# Interface edits in a minibinder against a HIT domain-containing protein

Target, a HIT domain-containing protein from the Patescibacteria group: MDGGHIAILPKVKVEDRTKLSSALAKEVIKLTMVVGEAMTLGLNRRGIDVARINYQDMGNWTPTFHIHLFGRAKSAKFQKFGEAVYLPKRETGFYDGFLPLNESDIKEIRKEIERILATEKYRDF

Starting minibinder, 81 residues: MPIIFDEDGNIKELKPVEDGGLKHYKLMLDDNGVFIAEVILEGDFVIVIIAPVKDEEDLEKMEKLLEKLLDEIEKLEKEEQ

A model of the two together, with the target as the first chain:
Amino acid sequence: MDGGHIAILPKVKVEDRTKLSSALAKEVIKLTMVVGEAMTLGLNRRGIDVARINYQDMGNWTPTFHIHLFGRAKSAKFQKFGEAVYLPKRETGFYDGFLPLNESDIKEIRKEIERILATEKYRDF
Amino acid sequence: MPIIFDEDGNIKELKPVEDGGLKHYKLMLDDNGVFIAEVILEGDFVIVIIAPVKDEEDLEKMEKLLEKLLDEIEKLEKEEQ
Repeated sequence: MDGGHIAILPKVKVEDRTKLSSALAKEVIKLTMVVGEAMTLGLNRRGIDVARINYQDMGNWTPTFHIHLFGRAKSAKFQKFGEAVYLPKRETGFYDGFLPLNESDIKEIRKEIERILATEKYRDF
Repeated sequence: MPIIFDEDGNIKELKPVEDGGLKHYKLMLDDNGVFIAEVILEGDFVIVIIAPVKDEEDLEKMEKLLEKLLDEIEKLEKEEQ
């Protein structure tokens, strides 16, 4: 994924979003907001032009609740900005020449998560 | 570097990274330092920053490895109580 890929999962397995307690539902929405902002800001600081986050509950492969956050970079070469996220099998050659996020990119995202969680908006969310 | 997964995808060793920030783990495929993800513990949730694996693993395999990791994290958190 040219603009990064993050998953958010509950520590205790939940079948799907309809089985979330009200408290977990509120908590996970908060985290998607924090992480989505952190992906955008952290990667933009790294020179990756993430302009949108796509939030997807799939579960067709692993049938437990988890949310995928796909960073959509305007300059993306593999997951083009104007197209739906497309995850073909690797033997098709689709990923040839793809360079994943490095540790510096990931560190910037983690730093932004820390900073945003500490802001007034999220401290009493 | 923490060593987290062996060549068969089983957790070999789980080492947290403690640098004064968010509690997190680095997921490594083997001793050669093939980095595959960073896992952050936050509240009742786990945030996984995925660096797509150059060793030809797919998203399904990654998700299954994360379930194994969640089981180990649950054990560690119970021991901290």

The site centred on target strand H5–P10, which paired with the binder's fourth strand through backbone hydrogen bonds. On one side, the binder's sheet met target helices bearing hydrophobic L31, V35 and I106 and charged E103 and R110. On the other, the binder's helix lay against target L9, W61, H66 and H68.

All structures and binding effects were computed, and none was measured. Each design was compared with the baseline, the best design up to that point.

## 1. E42Q and L59I

E42Q with L59I left predicted binding essentially unchanged, and neither edit was kept. On the binder's third strand, glutamine rested against target L117 as glutamate had, suggesting that this contact needed no charge. In the helix, I59 preserved leucine's hydrophobic contacts with target W61 and L87 and also reached H5.

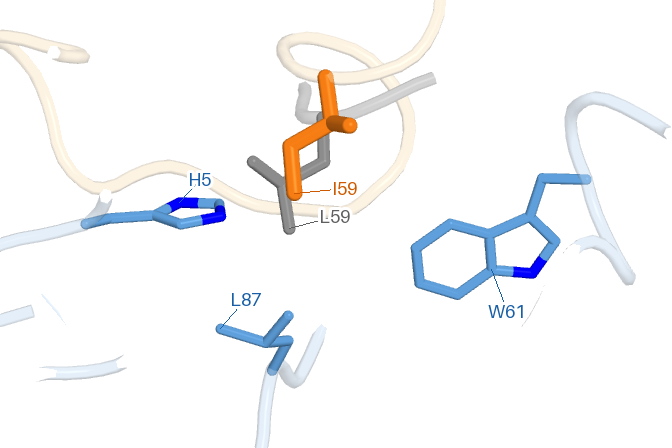
L59I beside target H5, W61 and L87, with the old side chain gray, the new one orange and target residues blue. These views use one predicted model apiece and draw its polar contacts as dashes; the text goes by what most predictions agree on, which may be fewer bonds.

## 2. E42V and F45E

Combining E42V with F45E brought no predicted gain or loss, so the baseline stood. Binder V42 touched target L31 as well as L117. On the fourth strand, E45 gave up phenylalanine's broad packing around target L24, V28 and L31, and formed a backbone hydrogen bond with K11. The new contacts may have compensated, but they did not clearly explain this tolerance.

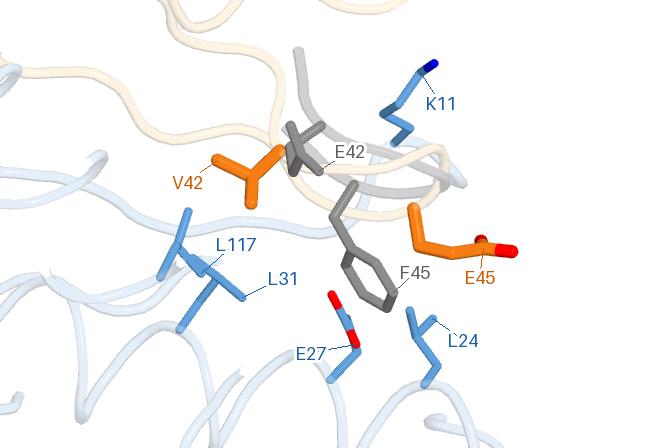
F45E and E42V near target K11, L24, E27, L31 and L117, with the old binder laid onto the new pose.

## 3. L59E and E60R

The design carrying L59E and E60R was predicted to bind about as tightly as the baseline and was set aside. In the binder's helix, E59 retained target W61 but lost L87, while R60 only grazed the W61 that glutamate had rested against. A new contact between binder D55 and target K89 may have offset this.

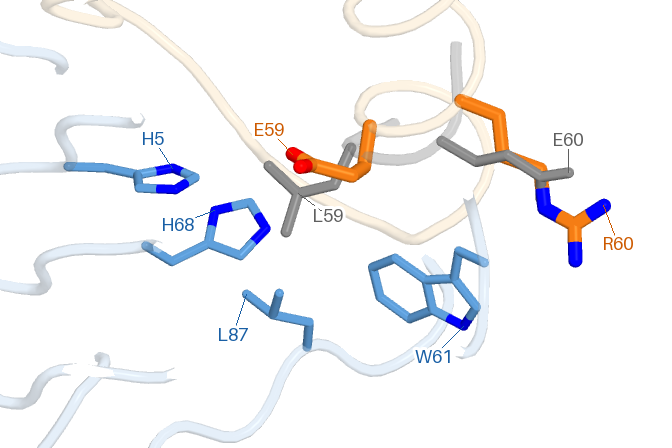
L59E and E60R with target H5, W61, H68 and L87.

## 4. I50L and E60K

I50L and E60K gave a predicted gain, and both entered the baseline. On the fourth strand, L50 kept isoleucine's backbone hydrogen bond and packing with target H5. In the helix, K60 lay against target W61 as glutamate had, and elsewhere binder D55 gained contact with target Y95. Lysine can interact favorably with an aromatic ring, but neither edit was tested alone.

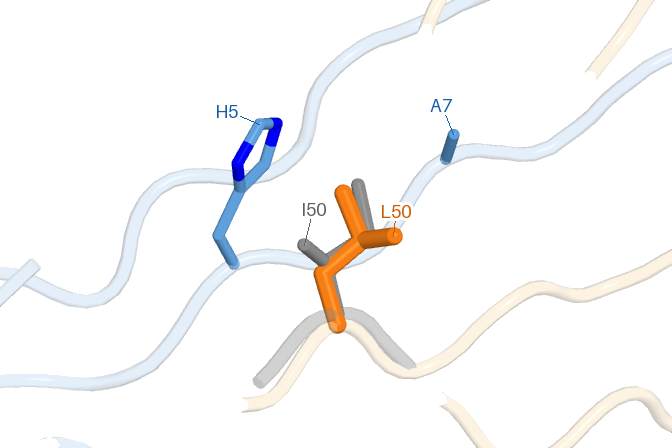
I50L beside target H5 and A7.

## 5. V46I and L59S

With V46I and L59S, the binder was predicted to bind more weakly, and the pair was dropped. On the fourth strand, I46 kept its backbone bond to target L9 and added packing with L9 and K11. The small, polar S59 lost target L87, and binder K60 lost target W61. Since L59E had shed L87 without a net penalty, wider loosening around W61 or poorly accommodated bulk at position 46 seemed likelier causes.

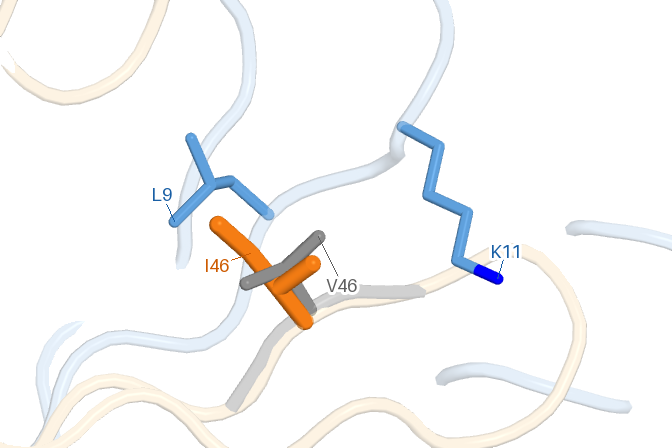
V46I beside target L9 and K11.

## 6. F35D and D44P

The loop edits F35D and D44P made no appreciable predicted difference and were not retained. Binder F35 had lacked a steady partner, and aspartate placed a negative charge near target E103. Proline at 44 kept the backbone bond to target K11 and contact with L24, but lost the interactions with E27, including a like-charge approach. One repulsion may have replaced another.

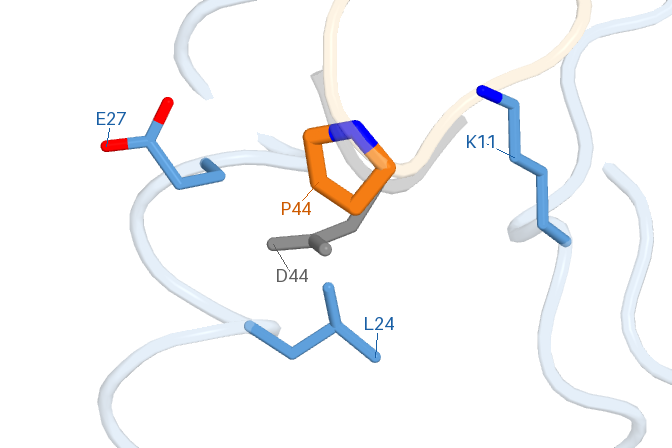
D44P with target K11, L24 and E27.

## 7. E42A and I47S

A predicted loss followed E42A and I47S, leaving the baseline in place. Binder A42 barely reached target L117, and S47, midway along the pairing strand, only brushed the V35 against which isoleucine had packed. Binder D44 also lost target L24 and E27. The shorter side chains probably left this hydrophobic surface poorly covered.

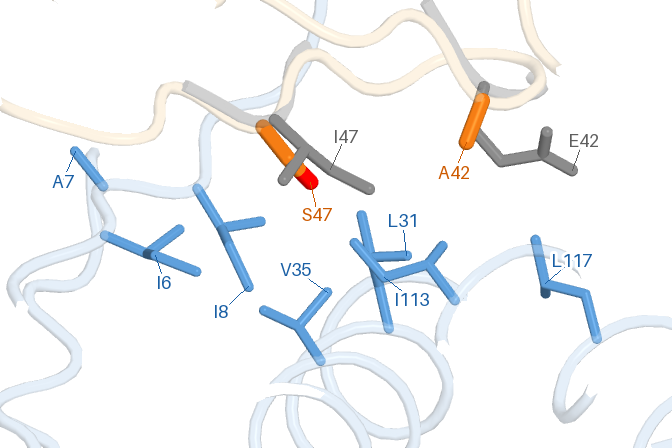
I47S and E42A among target I6, I8, L31, V35 and L117.

## 8. K64L and L66E

The helix edits K64L and L66E were predicted to weaken binding and were discarded. Binder position 64 scarcely touched target T62 with either side chain. E66 still lay against target L9, as leucine had, so the likely cost was chemical: a carboxylate must shed water to sit on a hydrophobic surface.

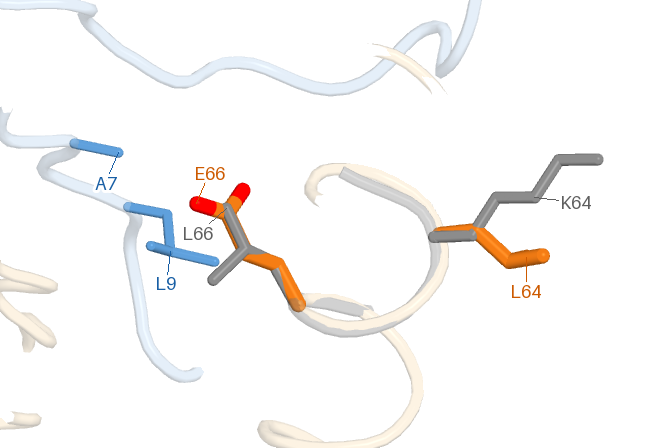
L66E and K64L with target A7 and L9.

## 9. D19N and D55I

D19N together with D55I produced a predicted loss and was not carried forward. Both loop aspartates had formed salt bridges, binder D19 with target R110 and binder D55 with target R90, and the latter had also touched target Y95. Neither replacement held a steady contact. New contacts from binder E57 to target R90 and Y95 apparently could not replace the charge pairs.

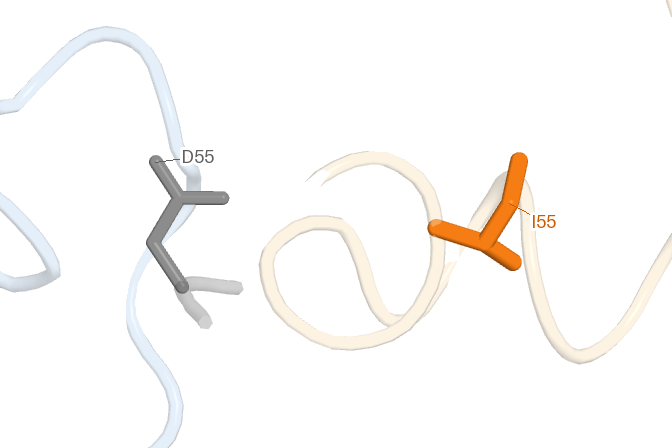
D55I, with the old binder laid onto the new pose and no target residue close enough to be drawn.

## 10. H24S and K26R

The design with H24S and K26R was predicted to bind more tightly and became the baseline. On the second strand, serine largely gave up histidine's contact with target R110, while R26 kept the salt bridge to target E103 despite approaching the positive R110. Binder D19 gained a salt bridge with target K107, and the backbone of binder G21 bonded to target E114. The benefit may therefore have arisen in the neighboring loop.

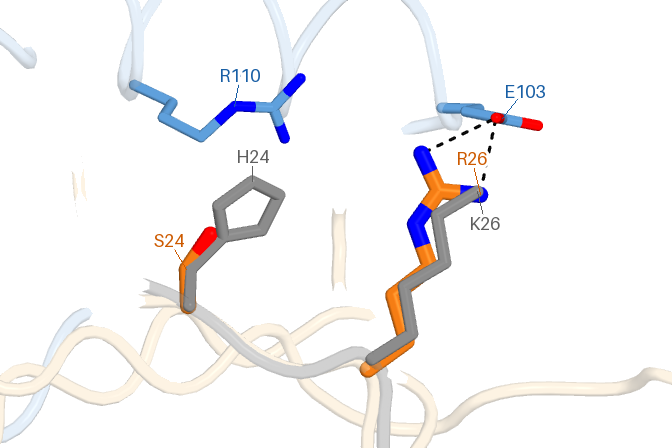
K26R and H24S beside target E103 and R110.

## 11. D58V and L66V

Two helix edits, D58V and L66V, led to a predicted loss and were dropped. Valine at 58 removed a salt bridge with target R90, and valine at 66, shorter than leucine, hardly reached target L9. Either could have been responsible, as both partners had also been affected in earlier losses.

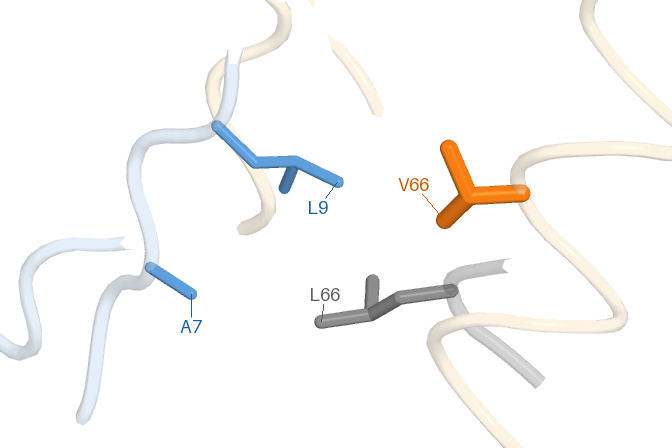
L66V beside target A7 and L9.

## 12. F45I and E63R

F45I with E63R was predicted to bind more weakly, so the baseline stayed. Binder I45 retained only target E27, V28 and L31 from phenylalanine's wider patch. In the helix, E63 had hydrogen-bonded to target T62, H66 and H68, whereas arginine merely leaned on W61. Given the earlier tolerance of F45E, losing glutamate's hydrogen-bond acceptors was the more plausible cause.

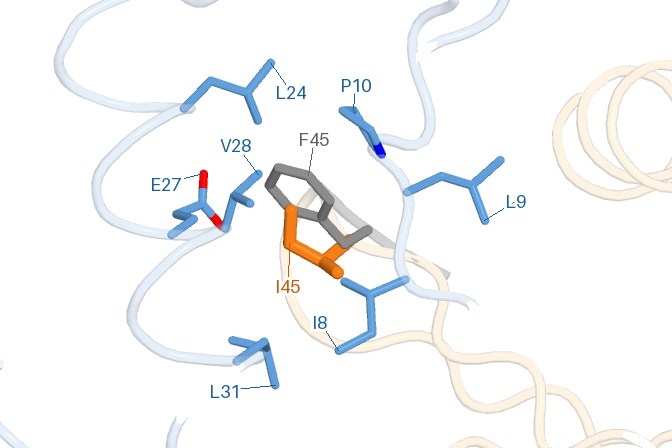
F45I among target I8, L9, P10, L24, E27, V28 and L31.

## 13. D55L and E77Y

D55L and E77Y resulted in a predicted loss, and neither was kept. Binder L55 packed against target L87 and Y95 but lost aspartate's salt bridge and hydrogen bond to R90. Near the end of the helix, Y77 barely met target K11, with which glutamate had formed a salt bridge. Neutral bulk seemed a poor substitute for complementary charge.

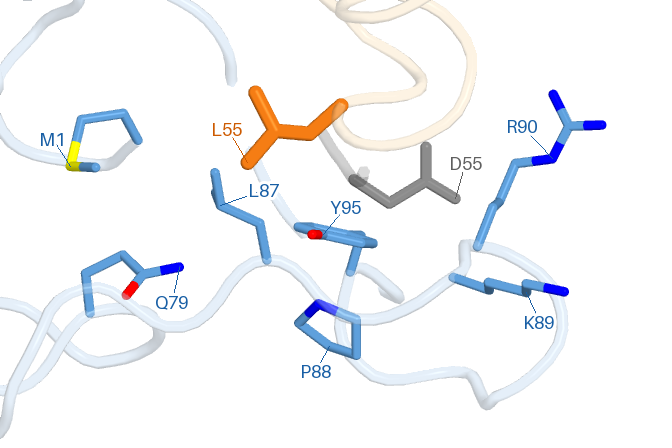
D55L near target L87, P88, K89, R90 and Y95.

## 14. M1G and V53I

The binder edits M1G and V53I yielded a predicted gain and joined the baseline. Position 1 had no steady contact before or after, and loop residue 53 still only skimmed target M1 and H5, now also F98. Nearby, binder L59 gained target M58, while binder E63 exchanged target H68 for G59. A subtle repositioning was possible, but the edited residues' own contacts did not explain the gain.

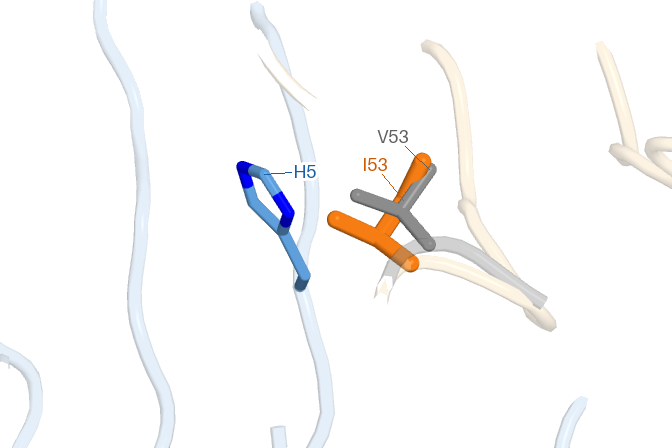
V53I beside target H5.

## 15. V46F and E63V

V46F and E63V caused a large predicted loss and were discarded. Binder F46 kept its backbone bond to target L9 and contact with K11, but no longer packed against L9. V63 touched only target T62, forfeiting glutamate's hydrogen bonds to H66 and the backbone of G59, W61 and T62. Losing this network probably mattered, although a ring at 46 may also have fitted poorly.

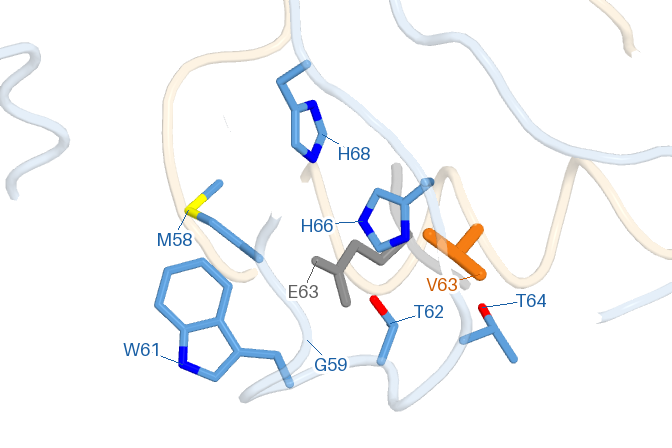
E63V among target G59, W61, T62, H66 and H68.

## 16. D44F and L70W

With D44F and L70W, the design was predicted to bind much more weakly and was set aside. Binder F44 preserved aspartate's contacts with target K11, L24 and E27. In the helix, W70 kept target L9 and K13, traded K11 for T64 and bonded to the P10 backbone. Binder L59 and E63 lost target M58 and G59, respectively, suggesting that the bulky indole disturbed the seating of the helix.

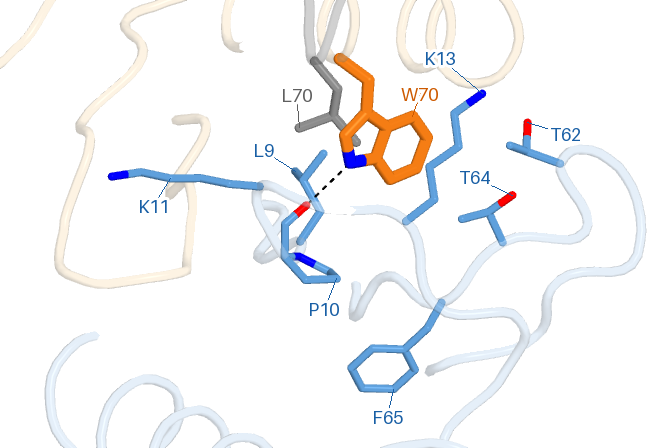
L70W with target L9, P10, K11, K13 and T64.

## 17. E38P and L50A

E38P and L50A gave a predicted loss, and the baseline held. On the third strand, proline retained packing with target I106 and R110 but removed the salt bridge to R110. Lacking an amide hydrogen, it may also have strained the sheet. Binder A50 kept leucine's backbone bond and contact with target H5, making E38P the likelier cause.

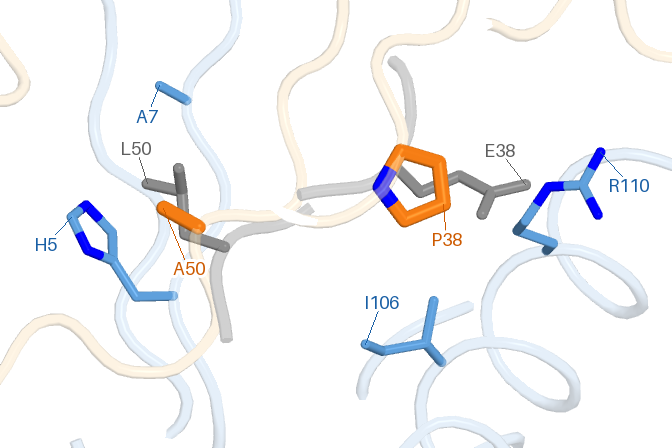
E38P and L50A with target H5, A7, I106 and R110.

## 18. K60Y and M62L

Predicted binding stayed about level with K60Y and M62L, which were not adopted. In the binder's helix, tyrosine rested on target W61 as lysine had, while L62 retained little of methionine's contact with target H68. Both positions appeared tolerant, unless opposing effects cancelled.

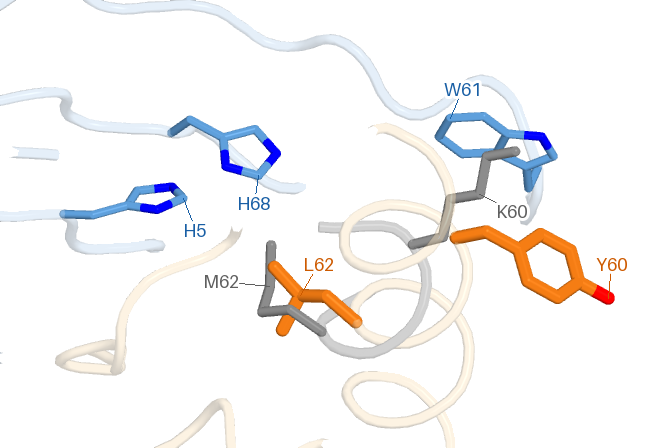
M62L and K60Y beside target H5, W61 and H68.

## The final design

Best design overall: GPIIFDEDGNIKELKPVEDGGLKSYRLMLDDNGVFIAEVILEGDFVIVILAPIKDEEDLKKMEKLLEKLLDEIEKLEKEEQ

This was design 14, which carried M1G, H24S, K26R, I50L, V53I and E60K. It was predicted to bind much more tightly than the starting binder, and its interface was modelled with confidence.

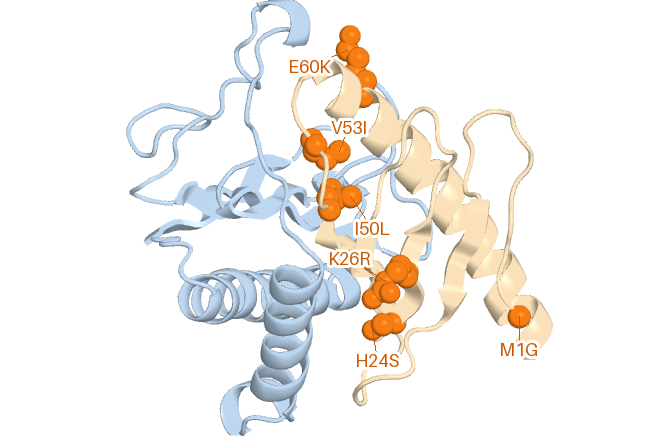
The final complex, with the target pale blue, the binder pale orange and side chains that differ from the start shown as orange spheres.

## What the target wants from a binder

Because edits came in pairs, preferences at single positions remained inferences. The predictions favored a binder strand paired through positions 44, 46, 48 and 50 to target K11, L9, A7 and H5. Around it they favored closely fitting aliphatic side chains: valine at 46, isoleucine at 47 against target V35, and leucines at 66 and 70 against target L9.

They also favored well-placed acids. Binder E63 accepted hydrogen bonds from target H66 and the adjoining loop, and both designs replacing it showed predicted losses. So did every design that removed binder D55 or D58 opposite target R90, D19 or E38 opposite target R110, or E77 opposite target K11. Binder positions 42, 59 and 60 accepted varied chemistry, and even the extensively packed F45 was replaceable in one pairing.

The predicted gains came from modest edits that preserved this arrangement. The changes to avoid, on these predictions, were removing those acids, putting small or polar residues at 47 or 66, adding bulk at 46 or 70, and placing proline in the strand at 38.